# Antibody Fv mutants against a bacterial Pleckstrin homology domain-containing protein

The target is a bacterial Pleckstrin homology domain-containing protein: MIDFQNKSFLKMKQDSSFSKKVHELIAQGEEILDSYKSMRDGVVFTTMRIIVINVQGLTGKKVDYTSIPYKRINVYSIETAGTFDMDAELDIFISGIGKLRFEFRGRSDIREISRYISQAII

Starting Fv, numbered sequentially along each chain: VH: QVQLVQSGAEVKKPGSSVKVSCKASGGSDNNRGISWVRQAPGQGLEWMGGINPISGIANYAQKFQGRVTITADESTSTAYMELSSLRSEDTAVYYCARSLGPLINAFDIWGQGTMVTVSS VL: DIQMTQSPSTLSASVGDRVTITCRASRDISKWLAWYQQKPGKAPKLLIYLATRLQSGVPSRFSGSGSGTEFTLTISSLQPDDFATYYCQQEYDFTGLTFGGGTKVEIK

Computed backbone of the complex, before any changes:
């Protein structure tokens, strides 16, 4: 389980490599919407949850999959450099657990990410 | 296999109300929203409203705001659509439809349809 | 409301033809578009969702493409079972979903 205190996932870009691995873990009727990757870590947005992939150790053989149901997100914030088609930061806060930060690089569609969360909680 | 079974056809007078039921059977209905779509004779499809399966909030098309109420009873796996102040142009087949997933607003399972005829 | 303009309204084709149907949204809806098939007296059947994803059990001759404001449903080789009316639907504005006006595919 990742540490929710001050954990950040930097330089995330759209990448489908984790979609295949996560496909084996999702529930019946659950769909993968988007997938992002940094150097070794990833984040996958599904119809039900955010799955955070944390690759650990020198060899990268230990992989952590942390599921965050959208309904469990108390607060989220988005910071952009001016437009939604540029680099952006996403913070999510889960009461009693902590905060995660994601930095998206390139032409990531932060509007889509915001939509996944807001449609689930509003 | 999930099936949506709707209540039977209705004939109504102008100014009255109709309440159509939609019962889900044969599967999990968790995190799957129910919407109502109508089709007048010889016409296209028209979304009336639906319930967000996560928040439980109903949303209604602007055209029907104030006349339509959509509810669900989780204990019986039944959704309801009530349309009030009926007019002749409300004559249509009314479908319930289940969303493909909690964040996907495409409808993978449809009820058989309920004909509602509004005439004096 | 997001308006969905579908073309053509009617299309005549023969078995084996490649058929394309287009759908234009009045604003950017990203990938949030579905396609349905409907035969007379029956409920619509989902073909494509998220612009390009084929629904389970739908033949591979059906495909979807496009993003933003312009979308296409393609039937690579029309079969007798494919004569029907087709509708697009925007999935984007969950507070006000809308359908296109339909495209009737008829035997030539």
């Amino acid at each position: 389980m990742i540490d929710f205190q001050n954990k950040s996932f930097l330089k995330m870009k759209q990448d489908s490599s984790f979609s295949k691995k996560v496909h084996e873990l999702i529930a019946q009727g659950e769909e993968i919407l988007d997938s992002y990757k940094s150097m070794r870590d990833g984040v996958v947005f599904t119809t039900m949850r955010i799955i955070v992939i944390n690759v650990q150790g020198l060899t990268g053989k230990k992989v952590d999959y942390t599921s965050i149901p959208y309904k469990r997100i108390n607060v989220y914030s988005i910071e952009t450099a001016g437009t939604f088609d540029m680099d952006a930061e996403l913070d999510i806060f889960i009461s009693g657990i902590g905060k995660l930060r994601f930095e998206f690089r390139g032409r990531s569609d932060i509007r889509e990410i915001s939509r996944y969360i807001s449609q689930a909680i509003i | 296999q999930v099936q949506l079974v709707q209540s039977g056809a209705e004939v109504k007078k102008p100014g009255s109300s109709v309440k159509v039921s939609c019962k889900a059977s044969g599967g999990s209905d968790n995190n799957r929203g129910i919407s109502w779509v109508r089709q007048a004779p010889g016409q296209g499809l028209e979304w009336m409203g639906g319930i967000n399966p996560i928040s439980g909030i109903a949303n209604y098309a602007q055209k029907f705001q104030g006349r339509v109420t959509i509810t669900a009873d989780e204990s019986t796996s039944t959704a309801y659509m009530e349309l009030s102040s009926l007019r002749s142009e409300d004559t249509a087949v009314y479908y319930c439809a289940r969303s493909l997933g909690p964040l996907i607003n495409a409808f993978d399972i449809w009820g058989q349809g309920t004909m509602v005829t509004v005439s004096s | 409301d997001i308006q969905m303009t579908q073309s053509p309204s009617t299309l005549s084709a023969s078995v084996g033809d490649r058929v394309t149907i287009t759908c234009r949204a009045s604003r950017d809806i990203s990938k949030w578009l579905a396609w349905y098939q409907q035969k007379p007296g029956k409920a619509p059947k989902l073909l494509i969702y998220l612009a390009t994803r084929l629904q389970s059990g739908v033949p591979s001759r059906f495909s979807g493409s496009g993003s933003g404001t312009e979308f296409t449903l393609t039937i690579s080789s029309l079969q007798p079972d494919d004569f029907a009316t087709y509708y697009c639907q925007q999935e984007y504005d969950f507070t006000g979903l809308t359908f296109g006006g339909g495209t009737k595919v008829e035997i030539k």

All structures and binding outcomes here are computed predictions, and none comes from an assay.

## Mutant 1

Under heavy-chain P102→T + light-chain L50→T + light-chain R53→Y, predicted affinity falls far below that of the starting design, which remains the running best. Originally, the proline rests against target T47 and M48, the leucine grazes target L33, and the arginine forms a salt bridge with target E31 and a hydrogen bond to the target I32 backbone. The mutant cannot be placed reliably, so lost packing and charge pairing are only plausible causes.

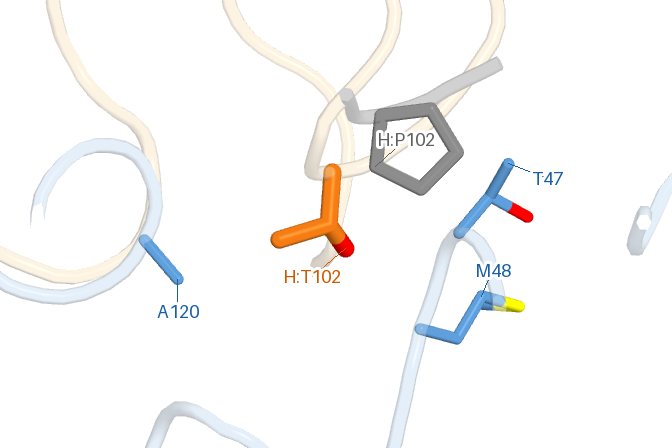
Heavy-chain P102→T, with the old side chain gray, the new one orange, and target T47, M48 and A120 blue. These views use one predicted model apiece and draw its polar contacts as dashes; only those that persist from model to model count as bonds in the text.

## Mutant 2

In the heavy-chain G101→A + light-chain K31→R mutant, predicted recognition of the target is better, and both edits carry forward. Alanine adds a methyl group against target T47, where glycine has no stable contact. Arginine preserves the lysine's salt bridge to target D34 and its hydrogen bonds to target Y116 and the L33 backbone. Heavy-chain L103 loses contact with target A120. The added packing may explain the gain, but neither edit is tested alone.

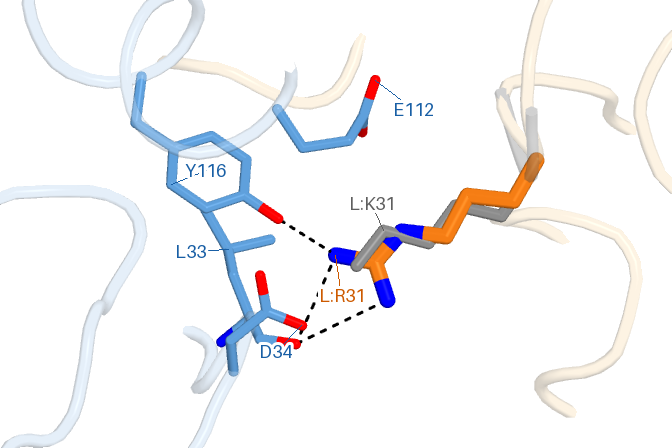
Light-chain K31→R beside target L33, D34, E112 and Y116.

## Mutant 3

Heavy-chain L103→Q + light-chain R31→I + light-chain R53→K is a large predicted loss for binding and is discarded. In the running best, the leucine nestles among target T47, Y70, Y116 and Q119, while the arginines pair with target D34 and E31, respectively. No dependable pose emerges. Glutamine may be too polar for that partly aromatic site, isoleucine cannot form a salt bridge, and lysine offers fewer hydrogen bonds than arginine.

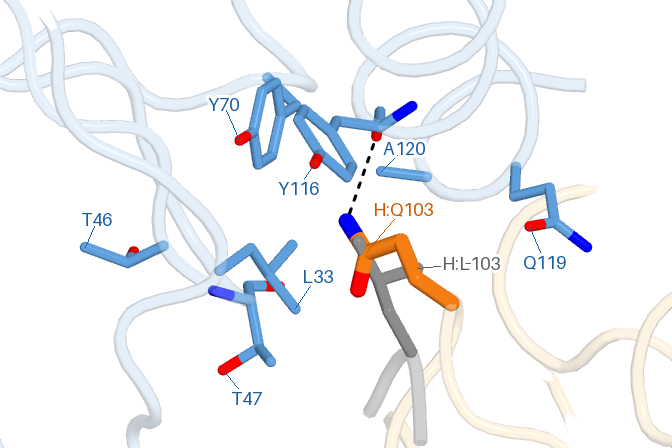
Heavy-chain L103→Q among target T47, Y70, Y116 and Q119.

## Mutant 4

Adding heavy-chain R32→K + light-chain S30→E + light-chain L50→F is expected to make binding much weaker, so the running best stands. The serine hydrogen-bonds to target E112, whereas the arginine and leucine only brush target G29 and L33. Glutamate could repel target E112, and phenylalanine could crowd the interface, but the mutant's placement is too uncertain to confirm either idea.

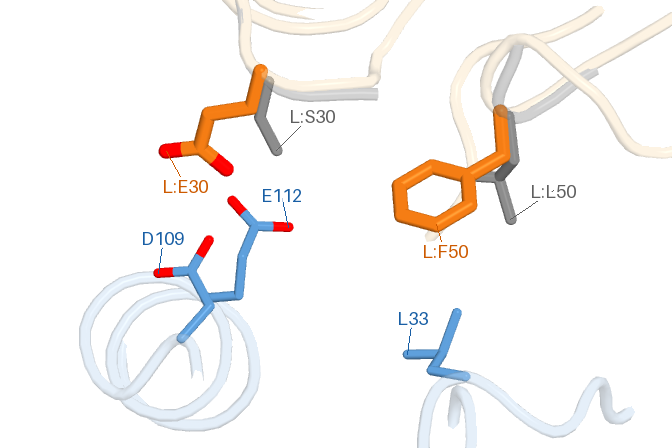
Light-chain S30→E + L50→F, overlaid on the earlier pose, near target L33, D109 and E112.

## Mutant 5

The binder with light-chain W32→D is a much weaker predicted hit than the running best and is dropped. Tryptophan lies against target E112, R115 and Y116 and hydrogen-bonds to the first of these. Aspartate gains a salt bridge to target R115 but brings negative charge close to target E112, and the pose shifts. One ion pair apparently cannot offset that repulsion and the loss of the broad indole surface.

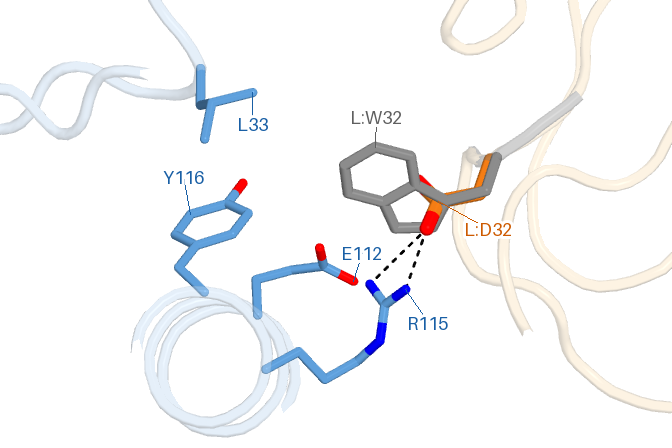
Light-chain W32→D with target L33, E112, R115 and Y116.

## Mutant 6

Under light-chain R53→L, computed affinity goes down, so arginine stays. Leucine still touches target E31 but gives up the salt bridge to it and the hydrogen bond to the target I32 backbone. Elsewhere, light-chain R31 gains packing against target L33, while heavy-chain A101 leaves target T47. This acidic spot seems to need a polar partner more than simple contact.

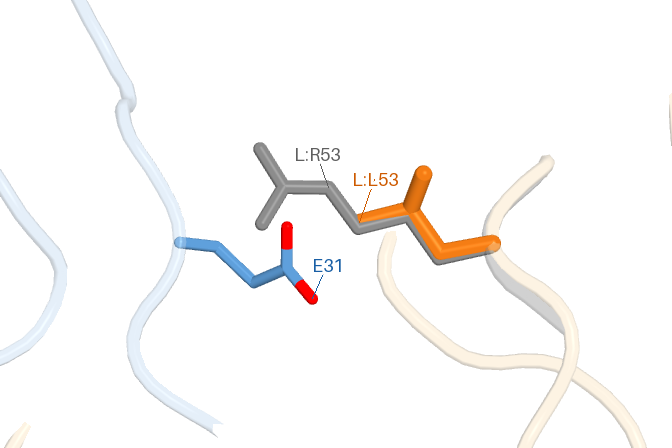
Light-chain R53→L beside target E31, with the old binder overlaid on the new pose.

## Mutant 7

In the heavy-chain S28→D + heavy-chain L103→G + light-chain Y92→K mutant, modelled recognition is poorer, and nothing is kept. Glycine replaces the leucine's extensive packing with a backbone hydrogen bond to target Q119. Lysine keeps the tyrosine's backbone bond to target R115 but trades packing there for a salt bridge with target E112. Heavy-chain position 28 makes no lasting contact either way. Other binder residues lose packing against target T47 and A120 and the salt bridge to target D34, suggesting a wider loosening.

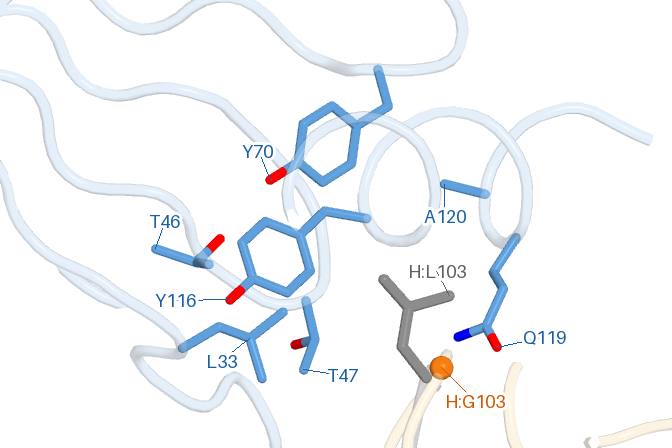
Heavy-chain L103→G among target T47, Y70, Y116 and Q119.

## Mutant 8

Heavy-chain N105→E + light-chain Y49→M + light-chain Y92→N is a severe predicted loss, leaving the running best unchanged. Beforehand, light-chain Y49 both touches and hydrogen-bonds to target E31, light-chain Y92 leans on target R115, and heavy-chain N105 skims target Q119. Removing two aromatic rings may cost useful surface, though no trustworthy pose is available to show it.

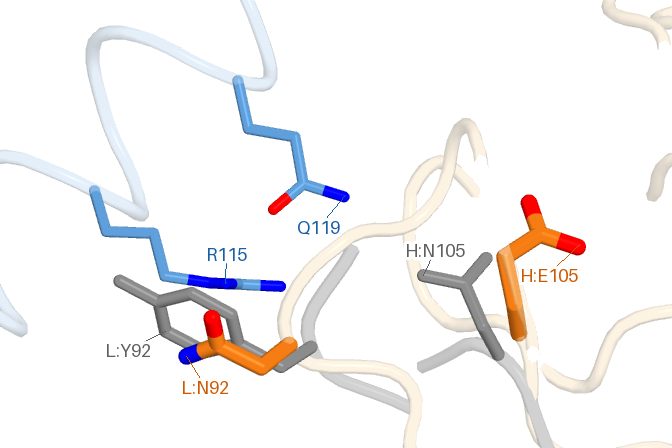
Light-chain Y92→N + heavy-chain N105→E, overlaid on the earlier pose, near target R115 and Q119.

## Mutant 9

Adding light-chain S30→R is predicted to tighten binding, and the edit joins the running best. The serine's hydrogen bond to target E112 becomes a salt bridge, and the longer side chain lies along target R111 and hydrogen-bonds to its backbone. These gains appear to outweigh the closeness of two positive charges. Heavy-chain I104 also reaches target L33, while light-chain Y92 loses its packing against target R115.

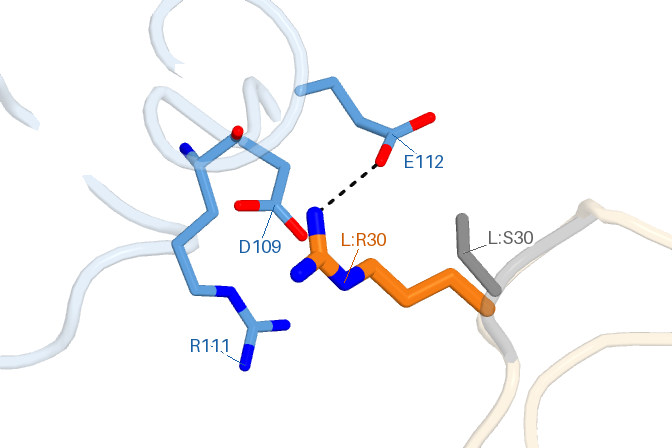
Light-chain S30→R with target D109, R111 and E112.

## Mutant 10

The binder with heavy-chain P102→F is predicted to be a hit comparable to the running best, which keeps its proline. Proline touches target T47, whereas phenylalanine reaches target Q119 and A120 instead. Exchanging one patch of packing for another seems to be an even trade.

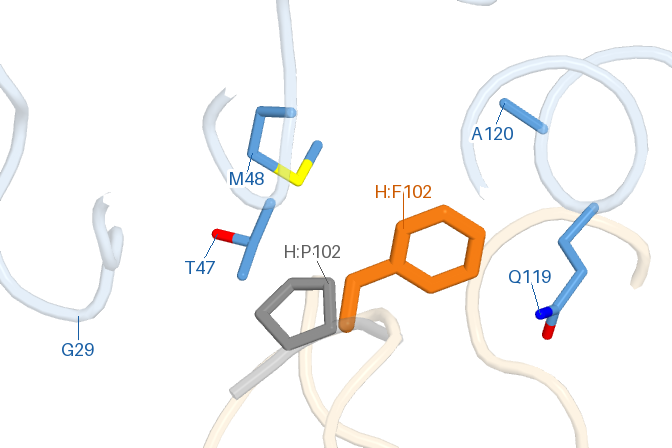
Heavy-chain P102→F near target T47, M48, Q119 and A120.

## Mutant 11

Under heavy-chain A101→G + heavy-chain L103→M, predicted affinity declines, and neither edit is retained. Glycine gives up the alanine's contact with target T47 and only grazes target G29. Methionine keeps the leucine's contacts with target T47 and Y116 but exchanges target Q119 for Y70. Heavy-chain L100 loses target E31, while light-chain Y92 regains packing against target R115. Either the missing methyl or the more flexible methionine could be responsible.

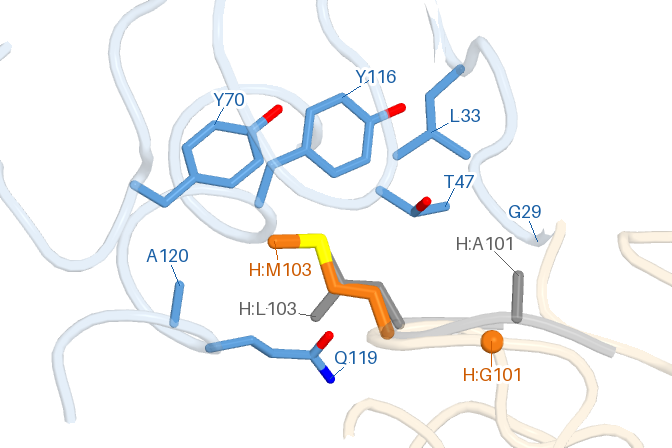
Heavy-chain A101→G + L103→M with target G29, T47, Y70, Y116 and Q119.

## Mutant 12

In the heavy-chain R32→G mutant, predicted recognition is intact, and the running best stays as it is. Arginine scarcely reaches target G29, and glycine makes no persistent contact, so this side chain probably contributes little.

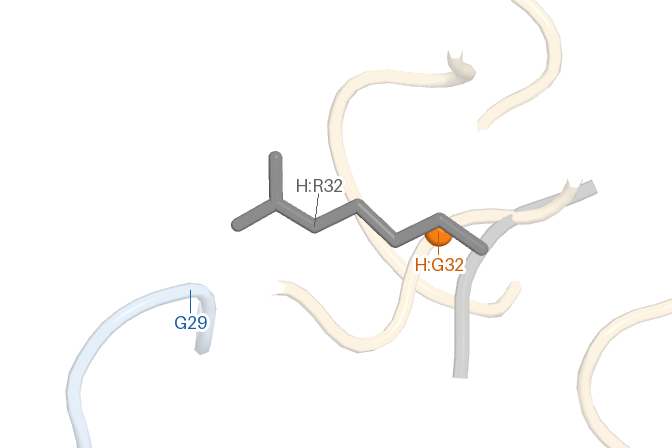
Heavy-chain R32→G near target G29.

## Mutant 13

Heavy-chain A58→T + light-chain R30→S + light-chain E91→N is a computed loss for binding and is set aside. Serine forfeits the contacts with target R111 and reduces the salt bridge with target E112 to a hydrogen bond. Heavy-chain position 58 still has no stable contact, light-chain position 91 keeps its backbone bond to target R115, and heavy-chain L100 loses target E31. Given mutant 9, the return to serine is the likeliest cause.

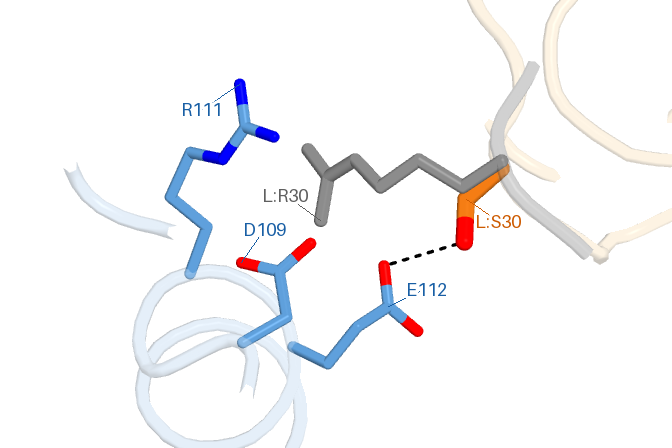
Light-chain R30→S with target D109, R111 and E112.

## Mutant 14

Adding heavy-chain N105→R is expected to weaken binding greatly, so asparagine remains. Asparagine only brushes target R115, whereas arginine hydrogen-bonds to the target Q119 backbone. Heavy-chain P102 switches from target T47 to M48, heavy-chain L103 trades packing for a backbone bond at target Q119, and heavy-chain L100 loses target E31. Light-chain R30 gains a salt bridge to target D109. The bulky residue may disturb CDR-H3, but these mixed changes do not explain so large a drop.

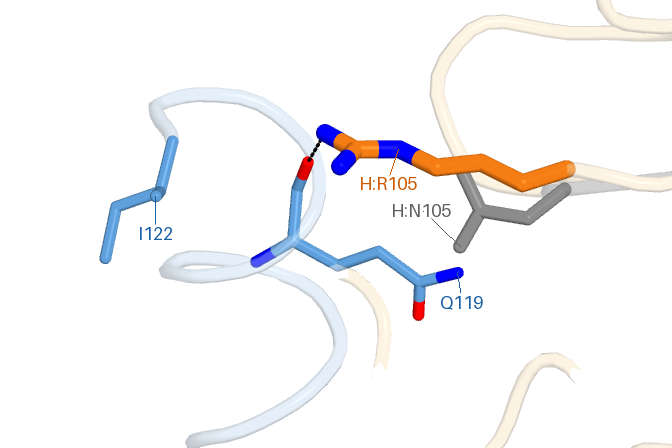
Heavy-chain N105→R near target Q119 and I122, with the old binder overlaid on the new pose.

## Mutant 15

The binder with heavy-chain P102→F + light-chain Y92→F + light-chain F94→Y is a stronger predicted hit and becomes the running best. Heavy-chain F102 covers target M48, Q119 and A120 in place of the proline's contact with target T47. Light-chain F92 keeps the backbone bond to target R115, and light-chain Y94 still rests on target Q119. Since the heavy-chain edit alone is neutral in mutant 10, the gain seems to require one or both light-chain edits, although their contacts do not reveal why.

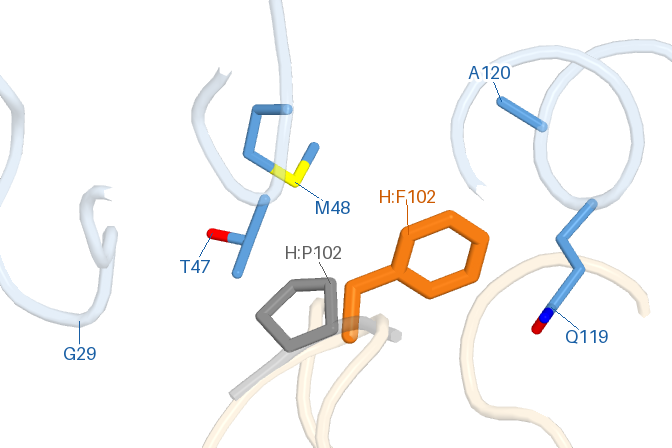
Heavy-chain P102→F beside target T47, M48, Q119 and A120.

## Mutant 16

Under heavy-chain I54→F + heavy-chain F102→Y + light-chain Y49→W, predicted affinity holds steady, and the edits are not adopted. Heavy-chain F54 loses the isoleucine's contact with target K71, and heavy-chain Y102 merely skims target T47, M48 and K71. Tryptophan stays against target E31 without the tyrosine's hydrogen bond. Heavy-chain I104 loses target E31 and L33, and light-chain R53 loses its salt bridge. The contacts do not explain why these losses are tolerated.

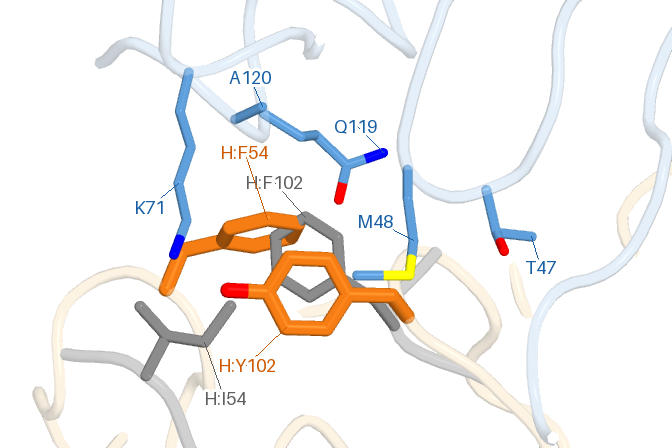
Heavy-chain I54→F + F102→Y with target T47, M48, K71, Q119 and A120.

## Mutant 17

In the heavy-chain L103→V + light-chain Y49→H mutant, predicted recognition is far poorer, and both edits are rejected. Valine may be too short to span target T47, Y116 and Q119 as leucine does, and histidine may not reproduce the tyrosine's packing and hydrogen bond at target E31. Without a reliable pose, both explanations remain conjecture.

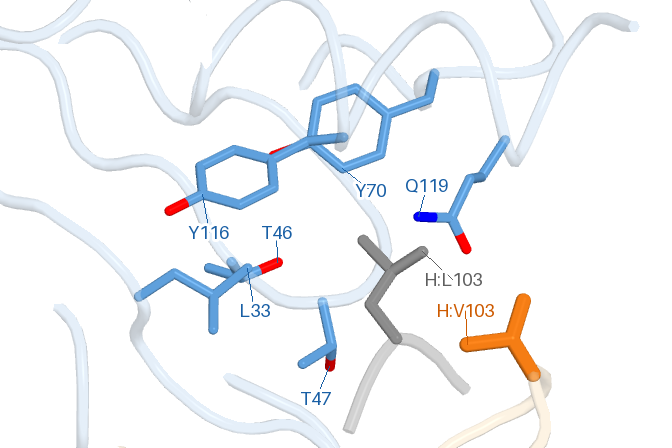
Heavy-chain L103→V, overlaid on the earlier pose, among target T47, Y70, Y116 and Q119.

## Final design and target preferences

The overall best design is mutant 15: VH: QVQLVQSGAEVKKPGSSVKVSCKASGGSDNNRGISWVRQAPGQGLEWMGGINPISGIANYAQKFQGRVTITADESTSTAYMELSSLRSEDTAVYYCARSLAFLINAFDIWGQGTMVTVSS VL: DIQMTQSPSTLSASVGDRVTITCRASRDIRRWLAWYQQKPGKAPKLLIYLATRLQSGVPSRFSGSGSGTEFTLTISSLQPDDFATYYCQQEFDYTGLTFGGGTKVEIK

It carries heavy-chain G101→A + P102→F and light-chain S30→R + K31→R + Y92→F + F94→Y. Its predicted binding is far better than that of the starting design, and its interface is modelled with moderate confidence.

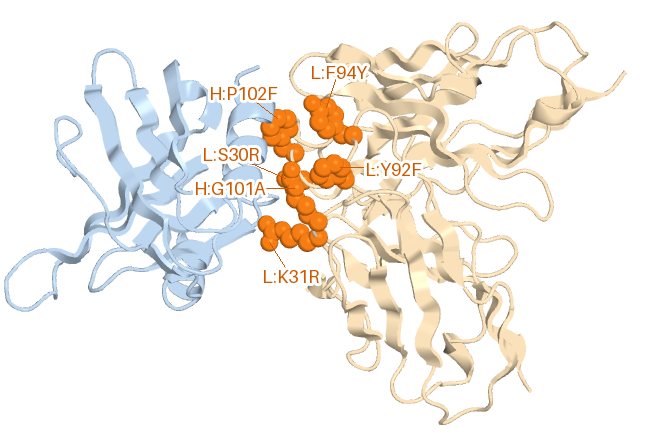
The final complex, with the target pale blue, the binder pale orange, and side chains that differ from the start as orange spheres.

The predictions favor light-chain arginines at positions 30, 31 and 53, facing target E112, D34 and E31, with the single-edit evidence coming from positions 30 and 53. They also favor the broad ring of light-chain W32 against the target helix bearing E112, R115 and Y116. Less certainly, they support aromatic residues at light-chain positions 49, 92 and 94.

On the heavy chain, the predictions favor a nonpolar stretch at positions 100 to 104, spanning target L33, T47, M48, Y116 and Q119. Alanine suits heavy-chain position 101, and position 102 accepts proline or an aromatic ring. Heavy-chain L103 is best retained, although its replacements all come with other edits. The changes to avoid are acidic side chains near target E112, removal of the positive charge facing target E31, and arginine at heavy-chain position 105.